Interviewer: We start from an antibody Fv against a MafI family immunity protein from Enterobacteriaceae, with residues numbered sequentially along each chain.

The target: MREGIKTFGARFAGRVNAEKLRFAIEYVDFGESGLAFETICDYIVEEDAPISEEEYRLAVEIFNDYGGKWGGFSIEHMKALIVKEGGSAL

The starting design: VH: EVQLVQSGAEVKKPGASVKVSCKASGYTSTRAYVSWVRQAPGQRLEWMGYIFIRDGVIKYNEKFTGRVTITRDTSASTAYMELSSLRSEDTAVYYCARLNLEEEGGETVIREYWGQGTLVTVSS VL: DIQMTQSPSSLSASVGDRVTITCRASQDIHDELNWYQQKPGKAPKLLLYYASTLYSGVPSRFSGSGSGTDYTLTISSLQPEDFATYFCQQKFSDPSTFGGGTKVEIK

Folding the sequences together gives this model.
């Protein structure tokens, strides 16, 4: 779970402000992984970072691992950030 | 040394609002968040929400049904918590707590600071 | 919400005693648990975070253990300044929640 949140966050290093992203990821090591995940998602939305369908699915998996308690508002908005090739569903 | 000083005790009637301030003094990094918790007499601590200092990202405990508003003024090094539509069961000591991420010897460490508490009494 | 159940609610002990306090979470909290000390009229003080990591400046007689749903704070040799109330807090799930506390009193 911890490593999954760090790996998830690290994917956005070129799309989200790197200092903000590092700041959020650091909380994982202090037992604040839900807060870290929510903050990463909030930054993705705030900065309008383009994301893949895989990245969206990863976010949903982490959200569900936390019982649907962290990141739900931002995950809903992340759907609009999915970048698609051609006539894919969505 | 970082110190958090909260605004003074308040007496309110039901239906009113209260705004508690939490001023940080000393060196204060923006790599921090401020939490608000309360403690009613003889009761456990109850988390109300937090705010990140640098960018103002906020999370609230939904228990308060939109009655809580947390803000900050970075130029004054002050965070605020406002609770509206007060009820007698909102009588409590309200605390701010600041968690800083600080560098020490090449490592990131946490430092946690608490305000002295603000008694809010809600009575008819 | 994750319910945190502390036991015992109070205990009496003498200086030098080993004291053990437990918190049980209603679901797995993946070690994301803090321990706090609180004296009357004072704000809480952080003792341990991440279940077992000692906070800076906290004496080594304090230790934390456990995993999953069951966590323990141990004071290996109680000192006069340790008579206080102790709380756990889970930080895994929103909202963050606290235990009911364990009051440690002089015997």
């Amino acid at each position: 779970m911890r490593e999954g949140i760090k790996t998830f966050g690290a994917r956005f290093a070129g799309r989200v402000n790197a200092e903000k992203l590092r700041f959020a990821i650091e909380y994982v090591d202090f037992g604040e992984s839900g807060l870290a995940f929510e903050t990463i998602c909030d930054y993705i939305v705030e900065e309008d970072a383009p994301i893949s369908e895989e990245e969206y699915r990863l976010a949903v998996e982490i959200f569900n691992d936390y019982g649907g308690k962290w990141g739900g508002f931002s995950i809903e908005h992340m759907k609009a950030l999915i970048v698609k090739e051609g006539g894919s569903a969505l | 040394e970082v110190q958090l000083v909260q605004s003074g005790a308040e007496v309110k009637k039901p239906g009113a609002s209260v705004k508690v301030s939490c001023k940080a003094s000393g060196y204060t990094s923006t790599r921090a968040y401020v939490s608000w918790v309360r403690q009613a007499p003889g009761q456990r601590l109850e988390w109300m929400g937090y705010i990140f200092i640098r960018d103002g990202v906020i999370k609230y405990n939904e228990k308060f049904t939109g009655r809580v508003t947390i803000t900050r003024d970075t130029s004054a090094s002050t965070a605020y918590m406002e609770l509206s539509s007060l009820r007698s069961e909102d009588t409590a000591v309200y605390y701010c707590a600041r968690l800083n991420l600080e560098e020490e010897g090449g490592e990131t460490v946490i430092r946690e600071y608490w305000g002295q508490g603000t008694l809010v009494t809600v009575s008819s | 919400d994750i319910q945190m159940t502390q036991s015992p609610s109070s205990l009496s002990a003498s200086v030098g005693d080993r004291v053990t306090i437990t918190c049980r979470a209603s679901q797995d909290i993946h070690d994301e648990l803090n321990w706090y000390q609180q004296k009357p009229g004072k704000a809480p003080k952080l003792l341990l975070y991440y279940a077992s990591t000692l906070y800076s400046g906290v004496p080594s007689r304090f230790s934390g253990s456990g995993s999953g749903t069951d966590y323990t704070l141990t004071i290996s040799s109680l000192q006069p300044e340790d008579f206080a109330t102790y709380f756990c807090q889970q930080k895994f799930s929103d909202p963050s929640t606290f235990g009911g506390g364990t009051k440690v009193e002089i015997k």

How does it sit?

Designer: It covers a mostly helical, acid-rich surface. VH lies against the target's Phe23, Tyr27, Phe30 and Leu35, while VL reaches the turn at Gly31 to Ser33 and the loop bearing Trp70. All structures and binding effects here are computed predictions, not measurements.

Interviewer: The first candidate is VL E32Q. That glutamate rests against the target's Gly31 and Ser33 and hydrogen-bonds to the serine's side chain and backbone.

Designer: It underperforms badly in silico, with no reliable binding pose. Glutamine is similar in size, so the charged carboxylate is probably the better acceptor for those bonds.

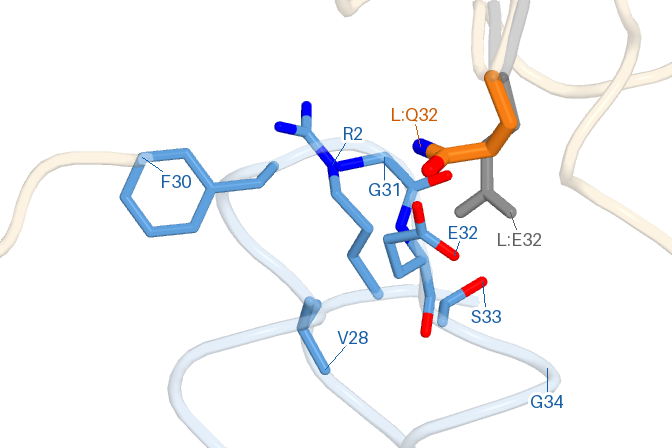
VL E32Q on the earlier pose near target Gly31 and Ser33, with the old side chain gray, the new one orange and target residues blue. Dashes in these pictures mark polar contacts in a single prediction; some don't hold up in repeat predictions, and the text doesn't count them.

Interviewer: What about VH I110V? The isoleucine, in CDR-H3, touches the target's Phe30.

Designer: That is computed to be unfavorable, and the placement becomes uncertain. Valine is one carbon smaller and may cover the ring less well.

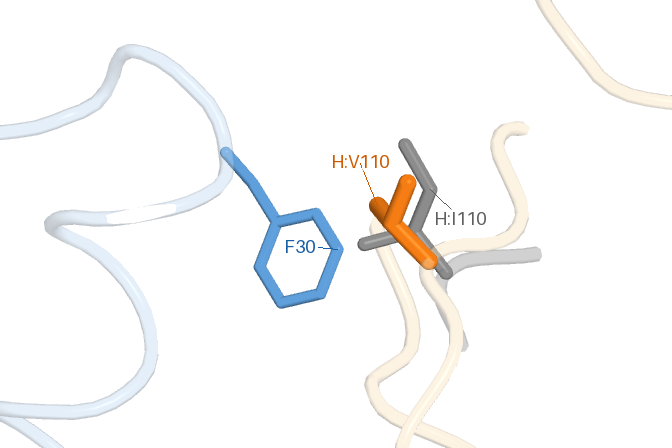
VH I110V beside target Phe30.

Interviewer: And VH D55G, where the CDR-H2 aspartate hydrogen-bonds to the target's Tyr43?

Designer: It underperforms in silico. No dependable pose emerges, but glycine cannot make that side-chain bond and might loosen the loop.

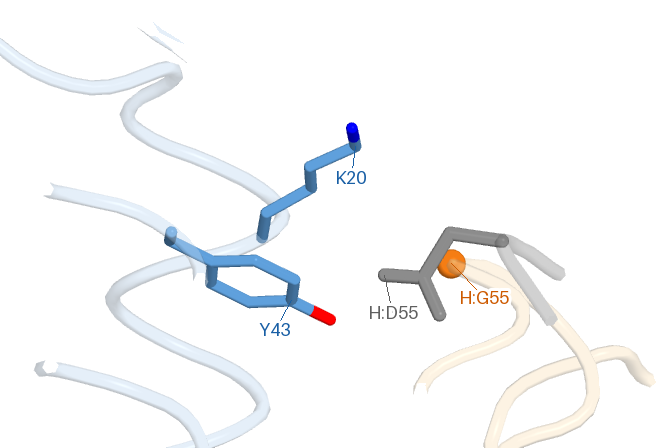
VH D55G with target Lys20 and Tyr43.

Interviewer: Next is VH F52Y/R54P with VL Y50P. Phe52 contacts the target's Phe23, Tyr27, Leu35 and Thr39, and Arg54 pairs with its Glu19. VL Tyr50 meets Asp29 and Gly31 and hydrogen-bonds to Arg2.

Designer: The combination is computed to be strongly unfavorable and cannot be placed with confidence. The prolines could distort their loops, though no single change can be blamed.

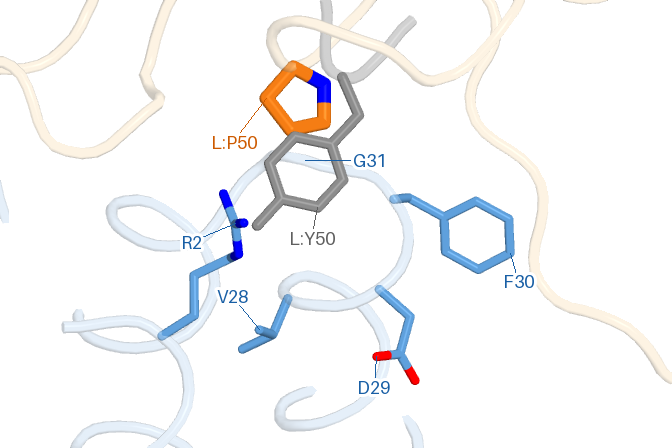
VL Y50P near target Arg2, Asp29 and Gly31.

Interviewer: How about VH Y33A/D55I with VL D94A? Tyr33 lies on the target's Tyr27 and Leu35 and bonds to its Glu32, Asp55 bonds to Tyr43, and Asp94 touches Lys69 and Trp70.

Designer: This candidate underperforms in silico, again without a trustworthy pose. Losing a ring and several polar groups together may remove too much, but their shares are unknown.

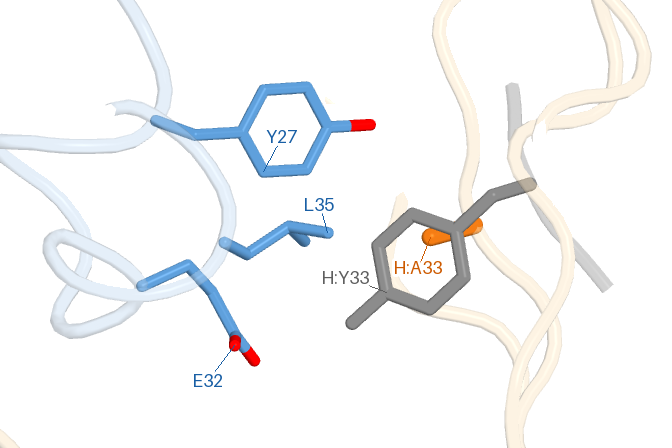
VH Y33A with target Tyr27, Glu32 and Leu35.

Interviewer: Take VH Y33F/Y50E with VL E32D. Both tyrosines touch the target's Leu35, Tyr33 also meets its Tyr27 and Glu32, and the VL glutamate holds Ser33.

Designer: The set is computed to be unfavorable. The pose shifts, and VH Phe33 contacts the target's Tyr27, Phe30, Glu32 and Leu35. VH Glu50 ends up near the target's Glu32, while VL Asp32 only grazes Gly31. Charge repulsion and the lost Ser33 bonds could both contribute.

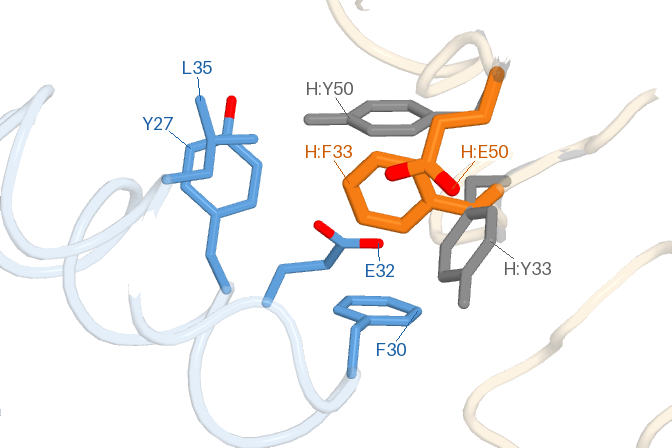
VH Y33F/Y50E near target Tyr27, Phe30, Glu32 and Leu35, with the old binder laid onto the new pose.

Interviewer: What if VL E32S alone replaces the glutamate at Gly31 and Ser33?

Designer: In silico it underperforms by a wide margin, leaving the pose unresolved. Serine is short and neutral, so it probably cannot reproduce the carboxylate's bonds.

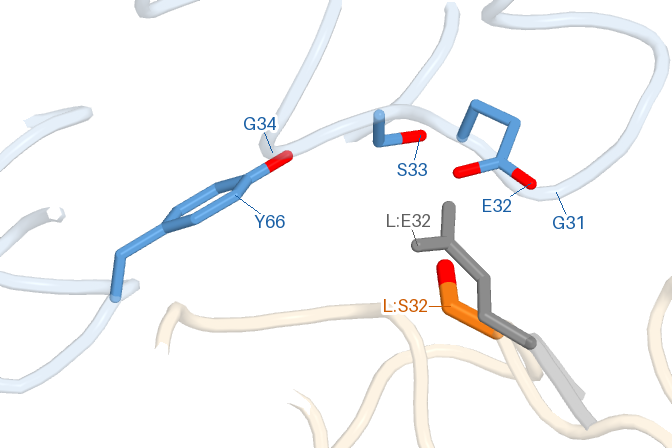
VL E32S beside target Gly31 and Ser33.

Interviewer: Now VH R31Y. This CDR-H1 arginine leans on the target's Phe23 and forms a salt bridge with Glu26.

Designer: The change is computed to be strongly favorable and gives the best design so far. Tyr31 lies against the target's Glu19, Lys20 and Phe23, and its backbone bonds to Tyr27. VH Tyr33 switches its hydrogen bond from Glu32 to Thr39, and VH Phe52 trades Phe23 and Tyr27 for Tyr43. A broad ring seems to seat this edge better than the salt bridge does.

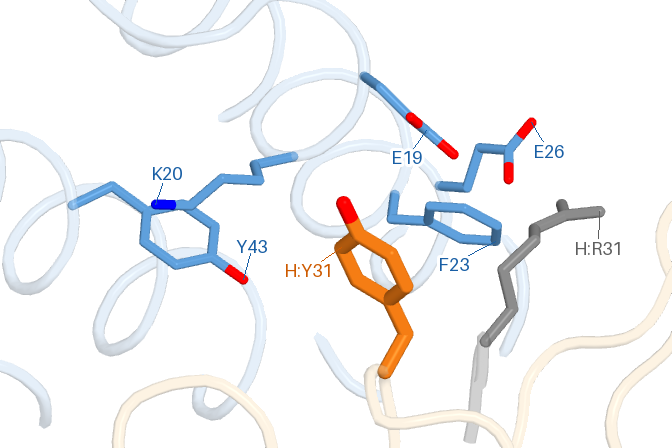
VH R31Y among target Glu19, Lys20, Phe23 and Glu26.

Interviewer: On that background, what does VH I110S do to the isoleucine against the target's Phe30?

Designer: It underperforms heavily in silico. Serine still touches Phe30, and VH Phe52 loses Thr39. Together with the valine result, this suggests that the ring needs a substantial nonpolar partner.

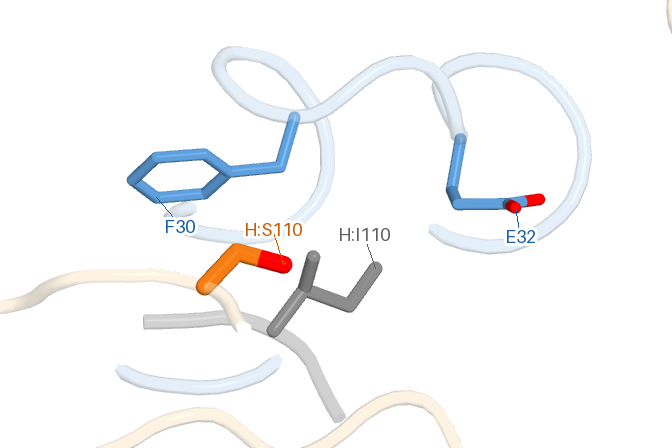
VH I110S with target Phe30 and Glu32.

Interviewer: And VH R54I? The arginine now rests against the target's Lys20, positive beside positive.

Designer: That is computed to be unfavorable. Isoleucine just brushes Tyr43, and VH Tyr31 loses Lys20. The arginine's packing may be worth more than the repulsion costs.

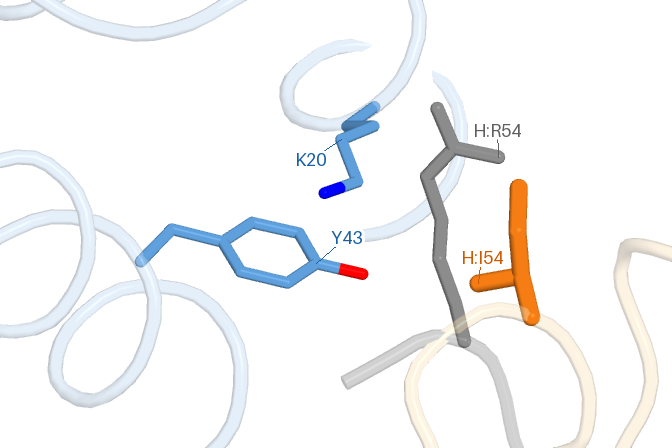
VH R54I near target Lys20 and Tyr43.

Interviewer: Consider VH Y33W. The tyrosine contacts the target's Tyr27 and Leu35 and bonds to Thr39.

Designer: Tryptophan underperforms in silico, keeping only Leu35. The larger ring lacks the hydroxyl and probably fits poorly beside Tyr27.

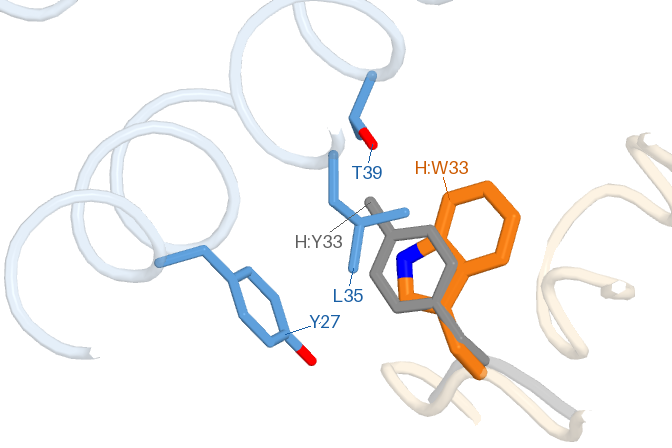
VH Y33W with target Tyr27, Leu35 and Thr39.

Interviewer: What of VL Y50Q? That tyrosine spans the target's Arg2, Asp29, Phe30 and Gly31, with a hydrogen bond to Arg2.

Designer: It is computed to be about neutral and is not kept. Glutamine touches only Gly31, but VL His30 and VL Glu32 pick up polar contacts with Arg2, which may compensate.

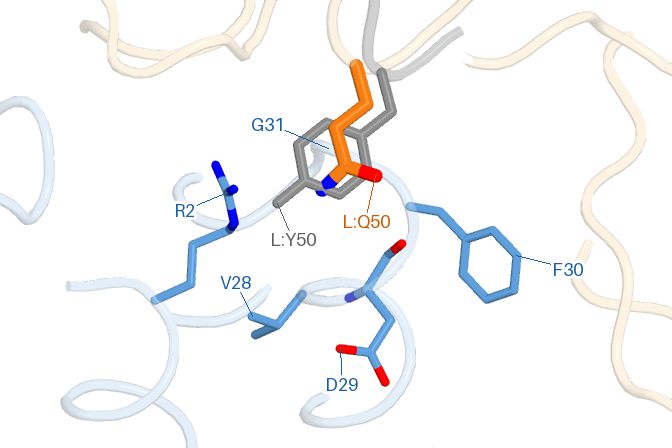
VL Y50Q near target Arg2, Asp29, Phe30 and Gly31.

Interviewer: VL E32Q comes up again, now with VH Tyr31 present. The glutamate still touches the target's Gly31 and bonds to Ser33.

Designer: Once more it is computed to be strongly unfavorable, with no credible pose. The VH improvement apparently cannot make up for losing this carboxylate.

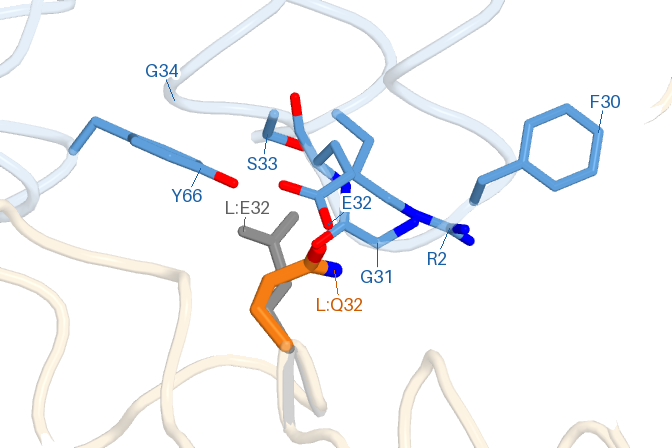
VL E32Q on the earlier pose beside target Gly31 and Ser33.

Interviewer: Then there is VH L101Y with VL H30M/E32N. Leu101 nestles among the target's Phe23, Glu26, Tyr27 and Phe30, His30 touches Met1, and the glutamate holds Ser33.

Designer: The candidate underperforms in silico and adopts a different pose. VH Tyr101 meets the target's Gly72 and Phe73, VL Met30 meets Glu53, Tyr56 and Arg57, and VL Asn32 bonds to Tyr56 and Lys79. Disturbing two central contacts may dislodge the binder, though the effects cannot be separated.

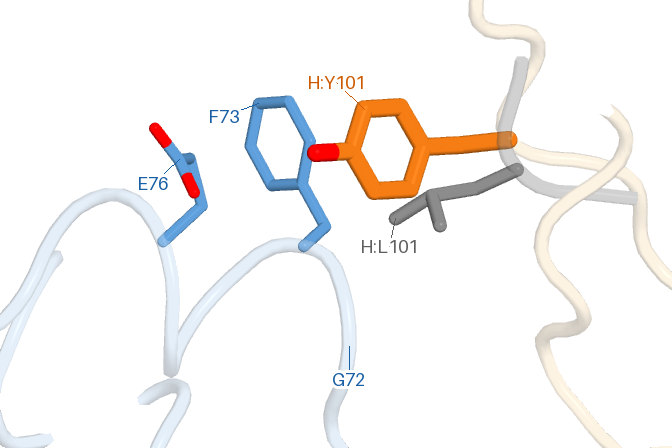
VH L101Y near target Gly72, Phe73 and Glu76, with the old binder laid onto the new pose.

Interviewer: How does VL Y50F fare, given the tyrosine's bond to the target's Arg2 and its contacts from Asp29 to Gly31?

Designer: It outperforms the best design so far in silico and is carried forward. Phenylalanine keeps the packing but drops the hydrogen bond, and the VL His30 backbone bonds to Arg2 instead. The hydroxyl seems dispensable, as it does with glutamine, and keeping the ring may tip the balance.

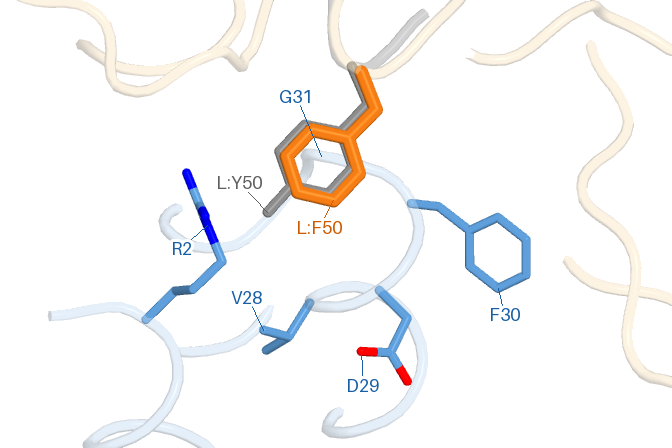
VL Y50F with target Arg2, Asp29, Phe30 and Gly31.

Interviewer: And VL H30R/K91R/D94R? His30 contacts the target's Met1 and Arg2, Lys91 forms a salt bridge with its Glu32, and Asp94 touches Trp70.

Designer: Together they are computed to be favorable, and all are kept. Arg30 pairs with the target's Asp65 and bonds to its backbone, while Arg91 preserves the Glu32 bridge. Arg94 stays on Trp70, pairs with Glu38 and bonds to the Lys69 backbone. VH Tyr50 also gains a bond to Glu38. Positive charge plausibly suits this acidic surface, but no one arginine can take the credit.

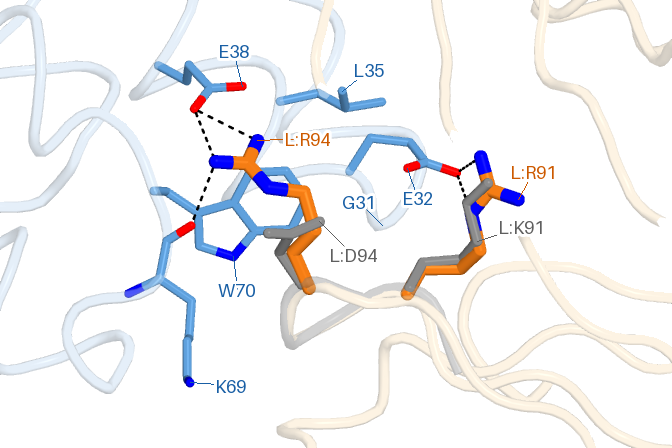
VL K91R/D94R near target Glu32, Glu38, Lys69 and Trp70.

Interviewer: Which design is best overall?

Designer: The one combining VH R31Y with VL H30R/Y50F/K91R/D94R. It far outperforms the start in silico, and its interface is predicted with confidence.

Its sequence: VH: EVQLVQSGAEVKKPGASVKVSCKASGYTSTYAYVSWVRQAPGQRLEWMGYIFIRDGVIKYNEKFTGRVTITRDTSASTAYMELSSLRSEDTAVYYCARLNLEEEGGETVIREYWGQGTLVTVSS VL: DIQMTQSPSSLSASVGDRVTITCRASQDIRDELNWYQQKPGKAPKLLLYFASTLYSGVPSRFSGSGSGTDYTLTISSLQPEDFATYFCQQRFSRPSTFGGGTKVEIK

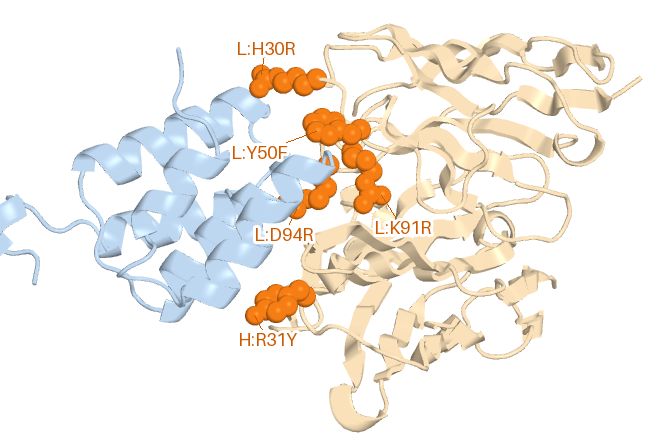
The final complex, with the target pale blue, the binder pale orange and side chains that differ from the start as orange spheres.

Interviewer: So what does this target want from a binder?

Designer: The predictions favor nonpolar cover for its Phe23, Tyr27, Phe30 and Leu35. That comes from tyrosines at VH 31 and 33, leucine at VH 101, isoleucine at VH 110 and phenylalanine at VL 50. They also favor glutamate at VL 32 to hold the target's Ser33, and arginines at VL 30, 91 and 94, as a group, facing its Asp65, Glu32 and Glu38.

They argue against replacing that VL glutamate, shrinking VH Ile110 or enlarging VH Tyr33. They also caution against stripping VH Arg54 or Asp55, even though both end up near like charges on the target.